# Binding a strand and a helix of a bacterial phosphoesterase domain

A tryptophan on a helix was the landmark of this site, with a hydrophobic strand running nearby. The target was a bacterial calcineurin-like phosphoesterase domain-containing protein, and the binder was a 69-residue minibinder.

Target sequence: MAPRPLDHAPAEINFVILVLHHPPYTLSSPTITGNGHGVRVQEAKLAQWLETRQQGTRARFVVFAGHVHNYERHEHGGVVYFVTGGAHPYPVARDAGDPLFEEKVNYDYLLVEVEGAKMIVTMNRFDMKDGKTTWAQPDKVEIEVPGAPGKEK

Starting binder: LSDDEPYVLRLELPGEPGIPVRRVFPVIIQSPSDESADGKVQLDEEQKDALMERLKQAVQDVIDEYLNQ

Folding the sequences together gives this model.
């Protein structure tokens, strides 16, 4: 069955957003915690294909996935992958250079703003302590399609 | 889907007359759920592979209709 483009889509499309359940990249591992999840071979192959197609495609591919209960951001081959995975977070193995290295467990939602050729993704982290909610934005990334946004040909 | 608040998207909509705004519109391709209502995964490996091919085709159709032209 051929997929349906959105009705009345404009001629200029700068972003193709994929929403998946299983993440193509993750820091989670079943060998680190009993609750961790590895990458399925199917999503790994999808990511490889997307990264190849990205090289010949003006629009930027951006992937959002869940399944793993933490926040992660990965970039490979020009494709940006986010994991934002639900209500009961568990730790993942972060490298010391990760801006979230000290925040092993993250409750989060993402605010995604698209304007022209620019996408801004803001990670809104929240903590509940003694009935009080506190917020921080420990990660914020700008994803851009280079050049003037315009109709090709 | 009874999930947490997973994503908030704000799309740039067509502008009003007299406003010099280029309209951009992200294409959103969402994978079908591979879980039943009770949370059990019912896809075997062949069905998972078929789902991935459908996702690739959906992306390729967008490229062919809107992006390589």
């Amino acid at each position: 069955m051929a997929p349906r483009p959105l009705d009345h889509a404009p001629a200029e499309i700068n972003f193709v957003i994929l929403v998946l359940h299983h993440p193509p990249y993750t820091l989670s591992s079943p060998t680190i915690t009993g609750n961790g999840h590895g990458v399925r071979v199917q999503e790994a192959k999808l990511a490889q294909w997307l990264e190849t197609r990205q090289q010949g495609t003006r629009a930027r591919f951006v992937v959002f996935a869940g399944h793993v209960h933490n926040y992660e951001r990965h970039e490979h081959g020009g494709v940006v992958y986010f994991v934002t995975g639900g209500a009961h977070p568990y730790p993942v193995a972060r490298d010391a250079g990760d801006p979230l290295f000290e925040e092993k467990v993250n409750y989060d939602y993402l605010l995604v703003e698209v304007e022209g050729a620019k996408m801004i993704v803001t990670m809104n982290r929240f903590d509940m302590k003694d009935g009080k909610t506190t917020w921080a934005q420990p990660d914020k990334v700008e994803i851009e399609v280079p050049g003037a946004p315009g109709k090709e040909k | 889907l009874s999930d947490d608040e997973p994503y908030v998207l704000r799309l740039e909509l067509p502008g009003e007359p007299g406003i010099p705004v280029r309209r951009v519109f992200p294409v959103i391709i969402q994978s079908p759920s591979d879980e039943s209502a009770d949370g059990k995964v019912q896809l075997d490996e062949e069905q998972k592979d078929a789902l991935m091919e459908r996702l690739k085709q959906a992306v390729q159709d967008v490229i062919d209709e809107y992006l390589n032209q």

All structures and binding outcomes here were computed, and nothing was measured.

At the start, the binder's second strand formed backbone hydrogen bonds with target Phe15, Ile17 and Val19, while its helix lay against target Gln42, Leu46 and Trp49. Each step made one or more swaps in the parent sequence, meaning the best design up to that point.

## The paired strands and the flanking helix

Relative to the parent sequence, E12K+I28K+K48A weakened the predicted association and was dropped. Binder Ile28 had rested on target Ile17, binder Lys48 had touched target Arg40 and Gln42, and binder Glu12 had no steady partner. The variant could not be placed reliably. A charge beside Ile17 may have outweighed any relief of repulsion at Arg40, but the swaps were not separated.

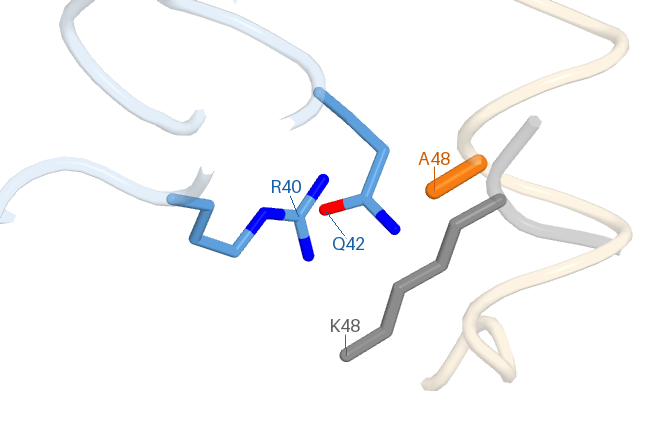
K48A laid onto the earlier pose near target Arg40 and Gln42, with the old side chain gray, the new one orange and target residues blue. In every panel, a dashed line is a polar contact in that particular model; some don't hold up in repeat predictions, and the text doesn't count them.

Judged against the parent sequence, Y66F conferred about the same predicted binding and was not adopted. Tyr66, on the binder helix, had leaned on target Ile13. Phenylalanine offered the ring without the hydroxyl, though an uncertain pose left it unclear whether the contact survived.

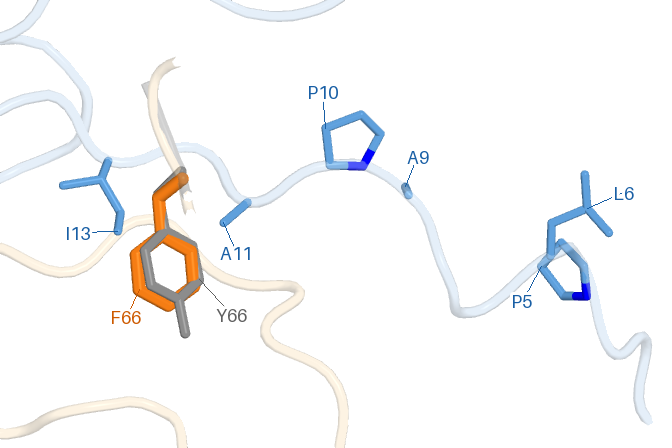
Y66F near target Pro10, Ala11 and Ile13.

When it came to I29Q, predicted binding got worse, so isoleucine stayed. Binder Ile29 had paired through its backbone with target Ile17 and Val19, and the variant had no dependable pose. Glutamine had the same backbone groups, so the loss perhaps reflected isoleucine's hydrophobicity and preference for strands.

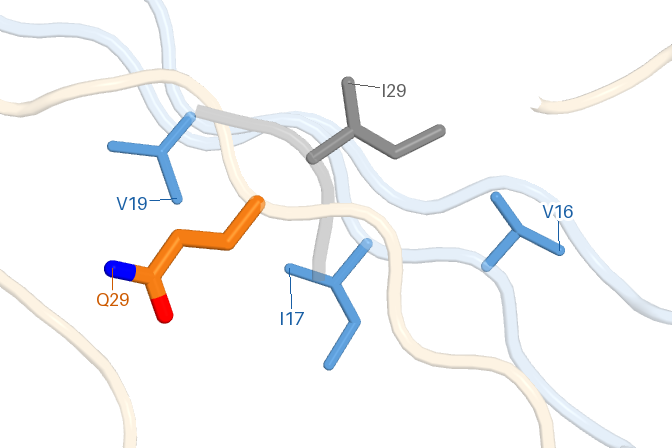
I29Q laid onto the earlier pose beside target Val16, Ile17 and Val19.

Relative to the parent sequence, Q30F strengthened the predicted association and was carried forward. Binder Gln30 had packed against target Val19, whereas Phe30 bonded to it backbone to backbone. The pose shifted: binder Val27 lost its hydrogen bonds to target Phe15 and Ile17, while binder Val21 reached target Glu12 and binder Arg22 reached target Ala9 and Pro10. A hydrophobic, strand-favoring residue may have encouraged this different alignment.

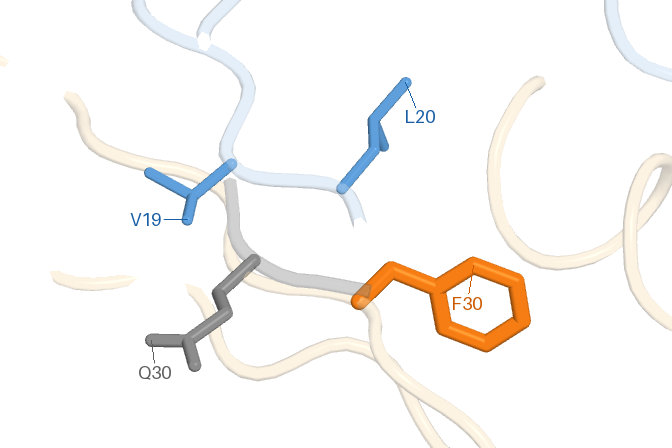
Q30F beside target Val19 and Leu20.

## The binder's strands and neighboring loops

Judged against the new parent sequence, V21H+L55T+Q69V conferred no clear change in predicted binding and was set aside. Binder positions 21 and 69 lost their respective contacts with target Glu12 and Ala11, and position 55 moved from target Leu46 to Leu18. In a shifted pose, binder Val27 regained its strand pairing as Arg22 let go, so gains and losses may have cancelled.

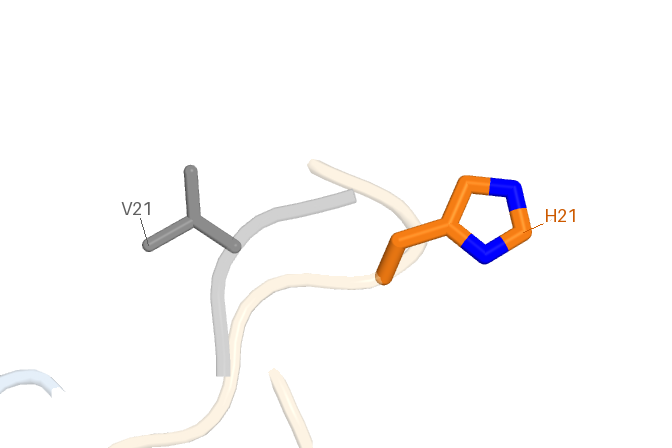
V21H, with the old binder laid onto the new pose and no target residue close enough to draw.

When it came to E12Q, predicted binding got far worse, and the swap was discarded. Glu12, in a binder loop, had made no steady target contact, yet the variant could not be positioned with confidence. The contacts did not explain this loss.

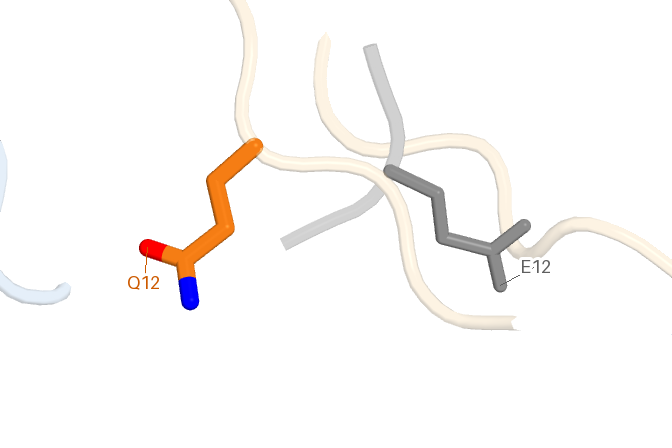
E12Q laid onto the earlier pose, with no target residue close enough to draw.

Relative to the parent sequence, S31A hardly altered the predicted association and was not kept. Both serine and alanine only grazed target His21, suggesting that the hydroxyl contributed little. Contacts gained elsewhere, including binder Leu67 on target Ile13, brought no evident benefit.

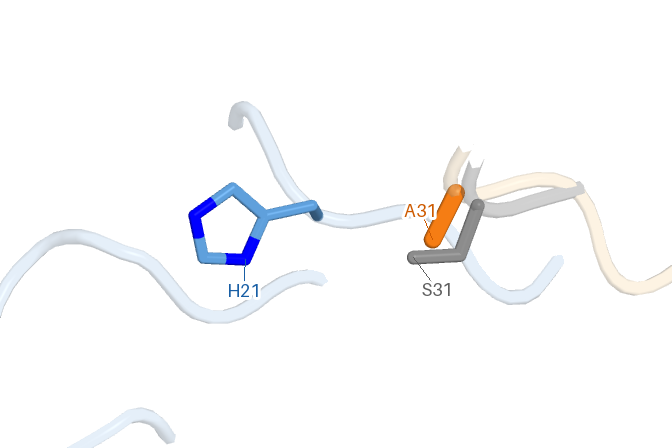
S31A beside target His21.

Judged against the parent sequence, P26N conferred greatly diminished predicted binding, so proline remained. Binder Pro26, just before the second strand, had touched target Ile13 and made a backbone hydrogen bond with target Ile17. The variant found no reliable pose, perhaps because a flexible, polar asparagine no longer held the entrance to the strand in shape.

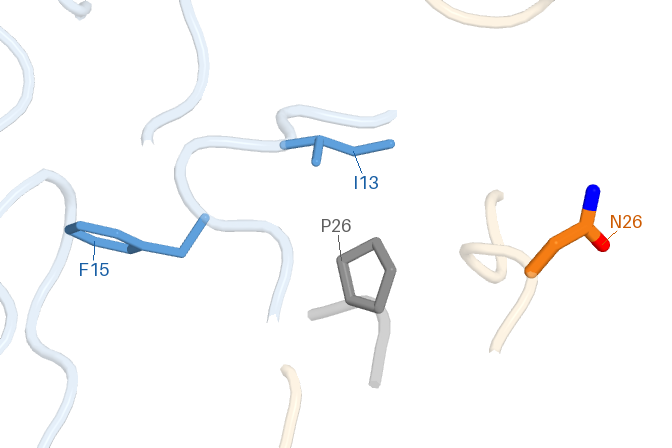
P26N laid onto the earlier pose near target Ile13 and Phe15.

## The helix face and the backbone contacts beside it

When it came to I29V+K56F+Q60E, predicted binding got far worse, and none of the swaps was kept. Binder Ile29 had packed against target Val19 and binder Lys56 against target Trp49, while binder Gln60 had brushed target Trp49 and Arg53. Without a trustworthy pose, the loss could not be assigned to the shorter side chain, the rigid ring or the new charge.

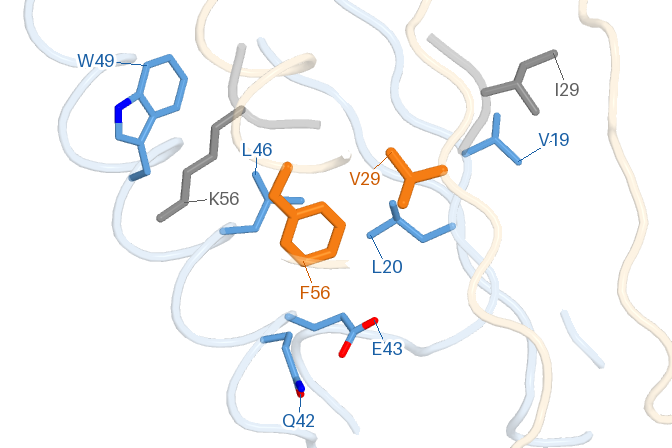
K56F and I29V with target Val19, Leu20, Leu46 and Trp49.

Relative to the parent sequence, L55F greatly weakened the predicted association and was rejected. Binder Leu55 had met target Leu46, and the variant's placement was uncertain. Since the smaller threonine had been tolerated alongside other swaps, the ring may have been too bulky for this space.

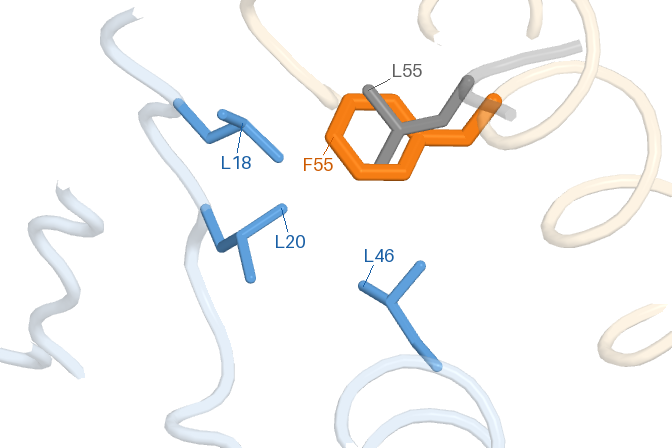
L55F among target Leu18, Leu20 and Leu46.

Judged against the parent sequence, R22Y conferred much poorer predicted binding and was dropped. Arg22, on the binder's first strand, had lain against target Ala9 and formed backbone hydrogen bonds with target Pro10 and Glu12. Tyrosine might have disturbed that pairing, but no dependable pose emerged to show it.

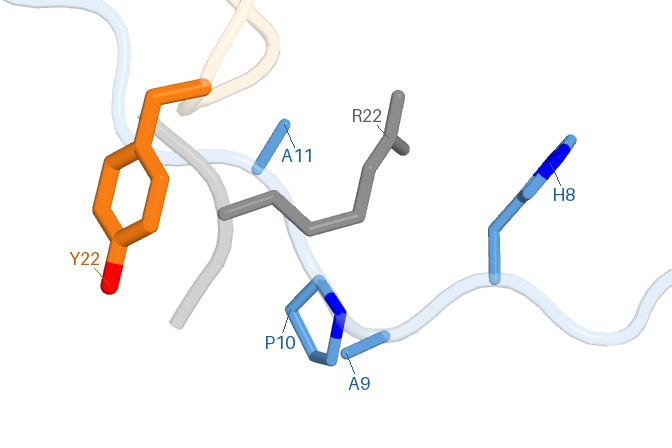
R22Y laid onto the earlier pose near target His8, Ala9, Pro10 and Ala11.

When it came to I28L, predicted binding got worse, and isoleucine was retained. Binder Ile28 had paired with the backbone of target Ile17 and Val19, whereas the variant could not be placed securely. Moving the side-chain branch away from the backbone plausibly made the strand less favorable.

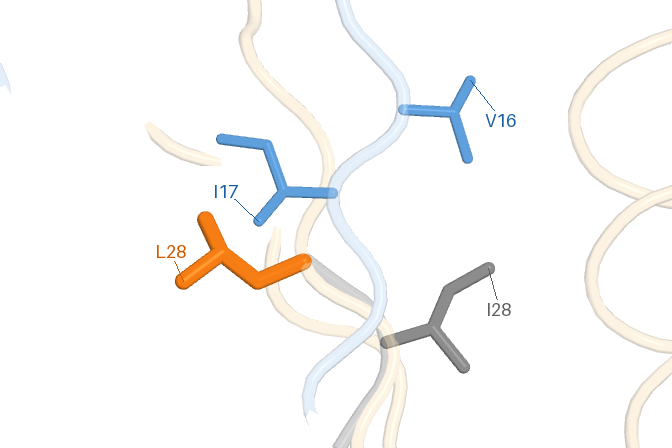
I28L beside target Val16 and Ile17.

Relative to the parent sequence, K48Y+L55M+Y66D weakened the predicted association and was discarded. Binder Tyr48 removed a positive charge near target Arg40 and hydrogen-bonded to target Glu43. Binder Met55 touched target Leu18 in place of Leu46, and binder Asp66 stayed on target Ile13 while adding a salt bridge to target Arg58. These seemingly favorable contacts did not account for the result.

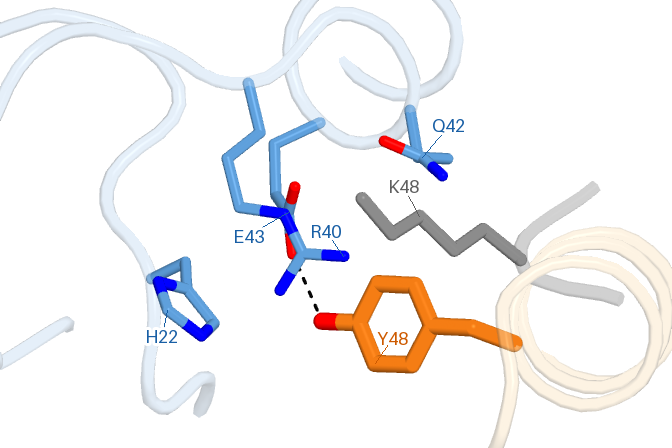
K48Y with target His22, Arg40, Gln42 and Glu43.

Judged against the parent sequence, Y7Q+D34E+K56M conferred improved predicted binding, and all three swaps were carried forward. Binder Asp34 had only skimmed target His22, but the longer Glu34 formed a salt bridge with target Arg40. Where binder Lys56 had touched target Trp49, Met56 also reached Lys45 and Leu46, a largely hydrophobic patch that plausibly suited an uncharged, flexible chain. Binder position 7 had no steady contact before or after. No swap could be credited alone.

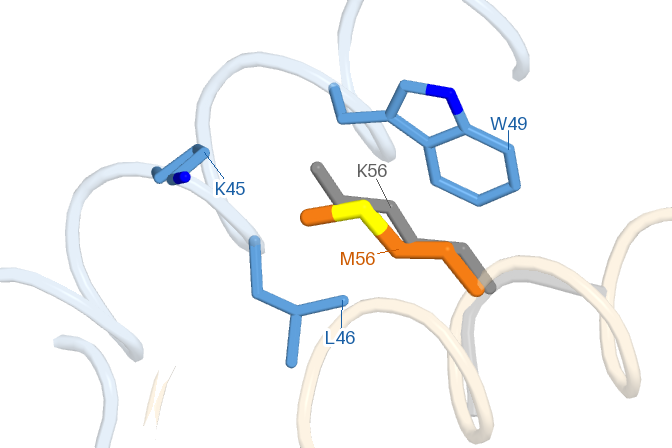
K56M against target Lys45, Leu46 and Trp49.

## The ends of the strand and the charged rim

When it came to L9I+P32Y+V41I, predicted binding got better, and the variant became the parent sequence. Binder Pro32 had lacked a steady partner, whereas Tyr32 paired with the backbone of target Val19 and rested on Leu20. Replacing proline, which has no backbone amide hydrogen, may have extended the pairing, although the swaps at 9 and 41 could have contributed without steady contacts of their own. The pose shifted, bringing binder Leu11 and Leu13 onto target Val19 as binder Val21 and Arg22 lost contacts.

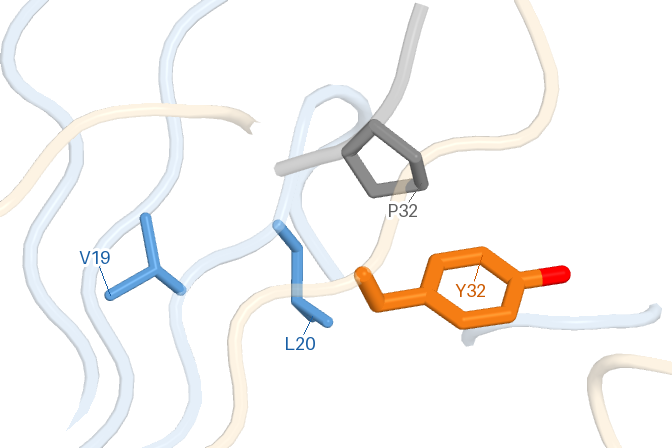
P32Y beside target Val19 and Leu20, with the old binder laid onto the new pose.

Relative to this parent sequence, Y32W sharply weakened the predicted association, so tyrosine stayed. Binder Trp32 kept both the backbone bond to target Val19 and the packing against Leu20, and contacts were even gained elsewhere. The larger ring may have fitted less comfortably, but the contacts gave no explanation.

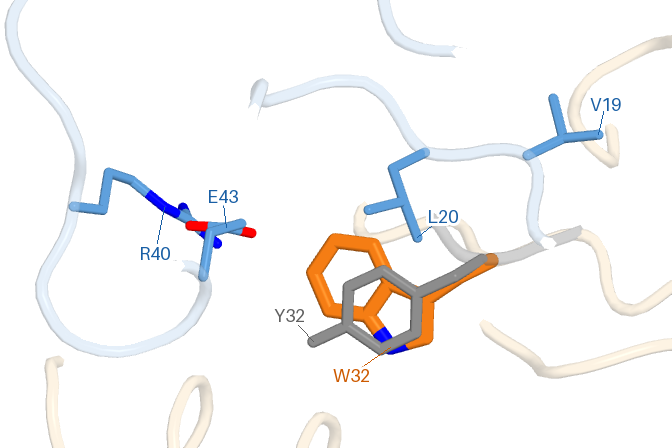
Y32W with target Val19, Leu20, Arg40 and Glu43.

Judged against the parent sequence, F25Y+I29T+E34N conferred greatly diminished predicted binding and was dropped. In a shifted pose, binder position 25 lost its glancing contact with target Ala11 and Ile13, while binder Thr29 still touched target Ile17. The neutral Asn34 gave up the salt bridge to target Arg40, a plausible cost that this step did not isolate.

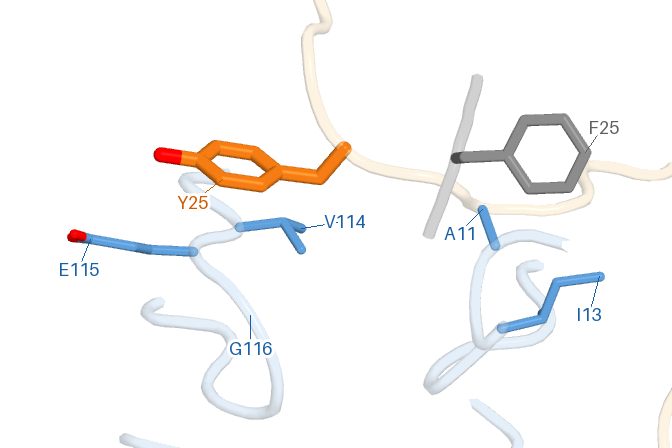
F25Y with target Ala11, Ile13, Val114 and Gly116.

When it came to P26L+M52L+Q60E, predicted binding got far worse, and the parent sequence stood. Binder Pro26 had nestled against target Asn14, Val114 and Gly116, and binder Met52 against target Gln42 and Leu46. Binder Gln60 had touched target Trp49 and hydrogen-bonded to Arg53. No convincing pose emerged, and any of these changes could have been responsible.

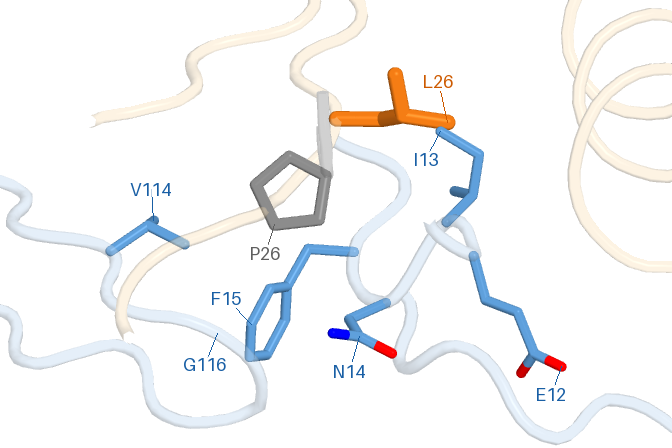
P26L laid onto the earlier pose near target Asn14, Phe15, Val114 and Gly116.

Relative to the parent sequence, E34R+D49Q+M52E greatly weakened the predicted association and was rejected. Binder Asp49 had scarcely reached target Gln42, but Glu34 had bridged to target Arg40 and Met52 had covered target Leu46. The variant had no reliable pose, so repulsion between arginines and the cost of a charge beside leucine remained inferences.

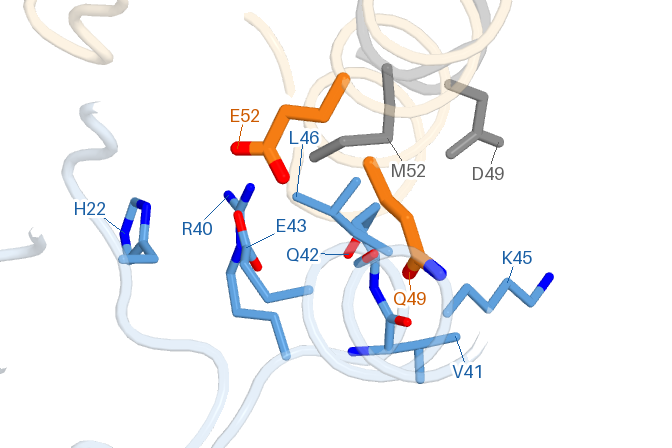
M52E and D49Q laid onto the earlier pose near target Arg40, Gln42, Glu43 and Leu46.

## The whole interface

The best design carried Y7Q+L9I+Q30F+P32Y+D34E+V41I+K56M. It was predicted to bind far better than the starting design, with a confidently modelled interface.

Final binder: LSDDEPQVIRLELPGEPGIPVRRVFPVIIFSYSEESADGKIQLDEEQKDALMERLMQAVQDVIDEYLNQ

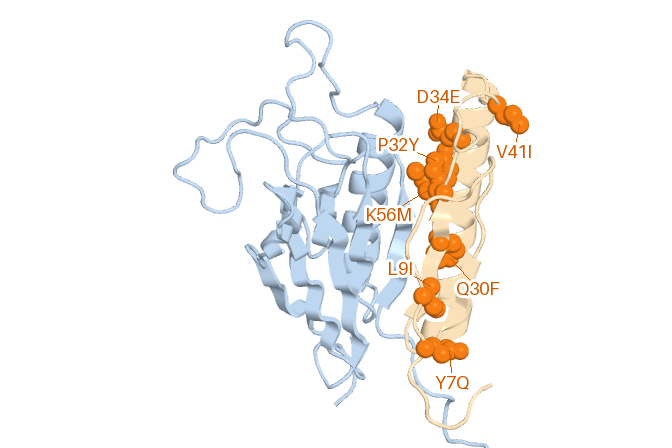
The final complex, with the target pale blue, the binder pale orange and side chains that differ from the start as orange spheres.

The predictions favored a binder strand paired along target Phe15 to Val19, with a rigid Pro26 at its entrance, hydrophobic, beta-branched residues at 27 to 29, and aromatic Phe30 and Tyr32. Binder Leu11 and Leu13 added hydrophobic cover. Among the retained swaps, only Q30F was shown to help on its own.

On the binder helix, the favored design set nonaromatic, hydrophobic Met52, Leu55, Met56 and Val59 against the patch around target Leu46 and Trp49. At the rim, a neutral Gln60 met target Arg53 and an acidic Glu34 met target Arg40, though the evidence for both came from combined swaps.

Single swaps in the binder argued against phenylalanine at 55, tryptophan at 32, asparagine at 26, leucine at 28, glutamine at 29 and tyrosine at 22, each in the parent sequence of its time. The predictions also favored keeping binder Glu12, even though it had no steady contact with the target.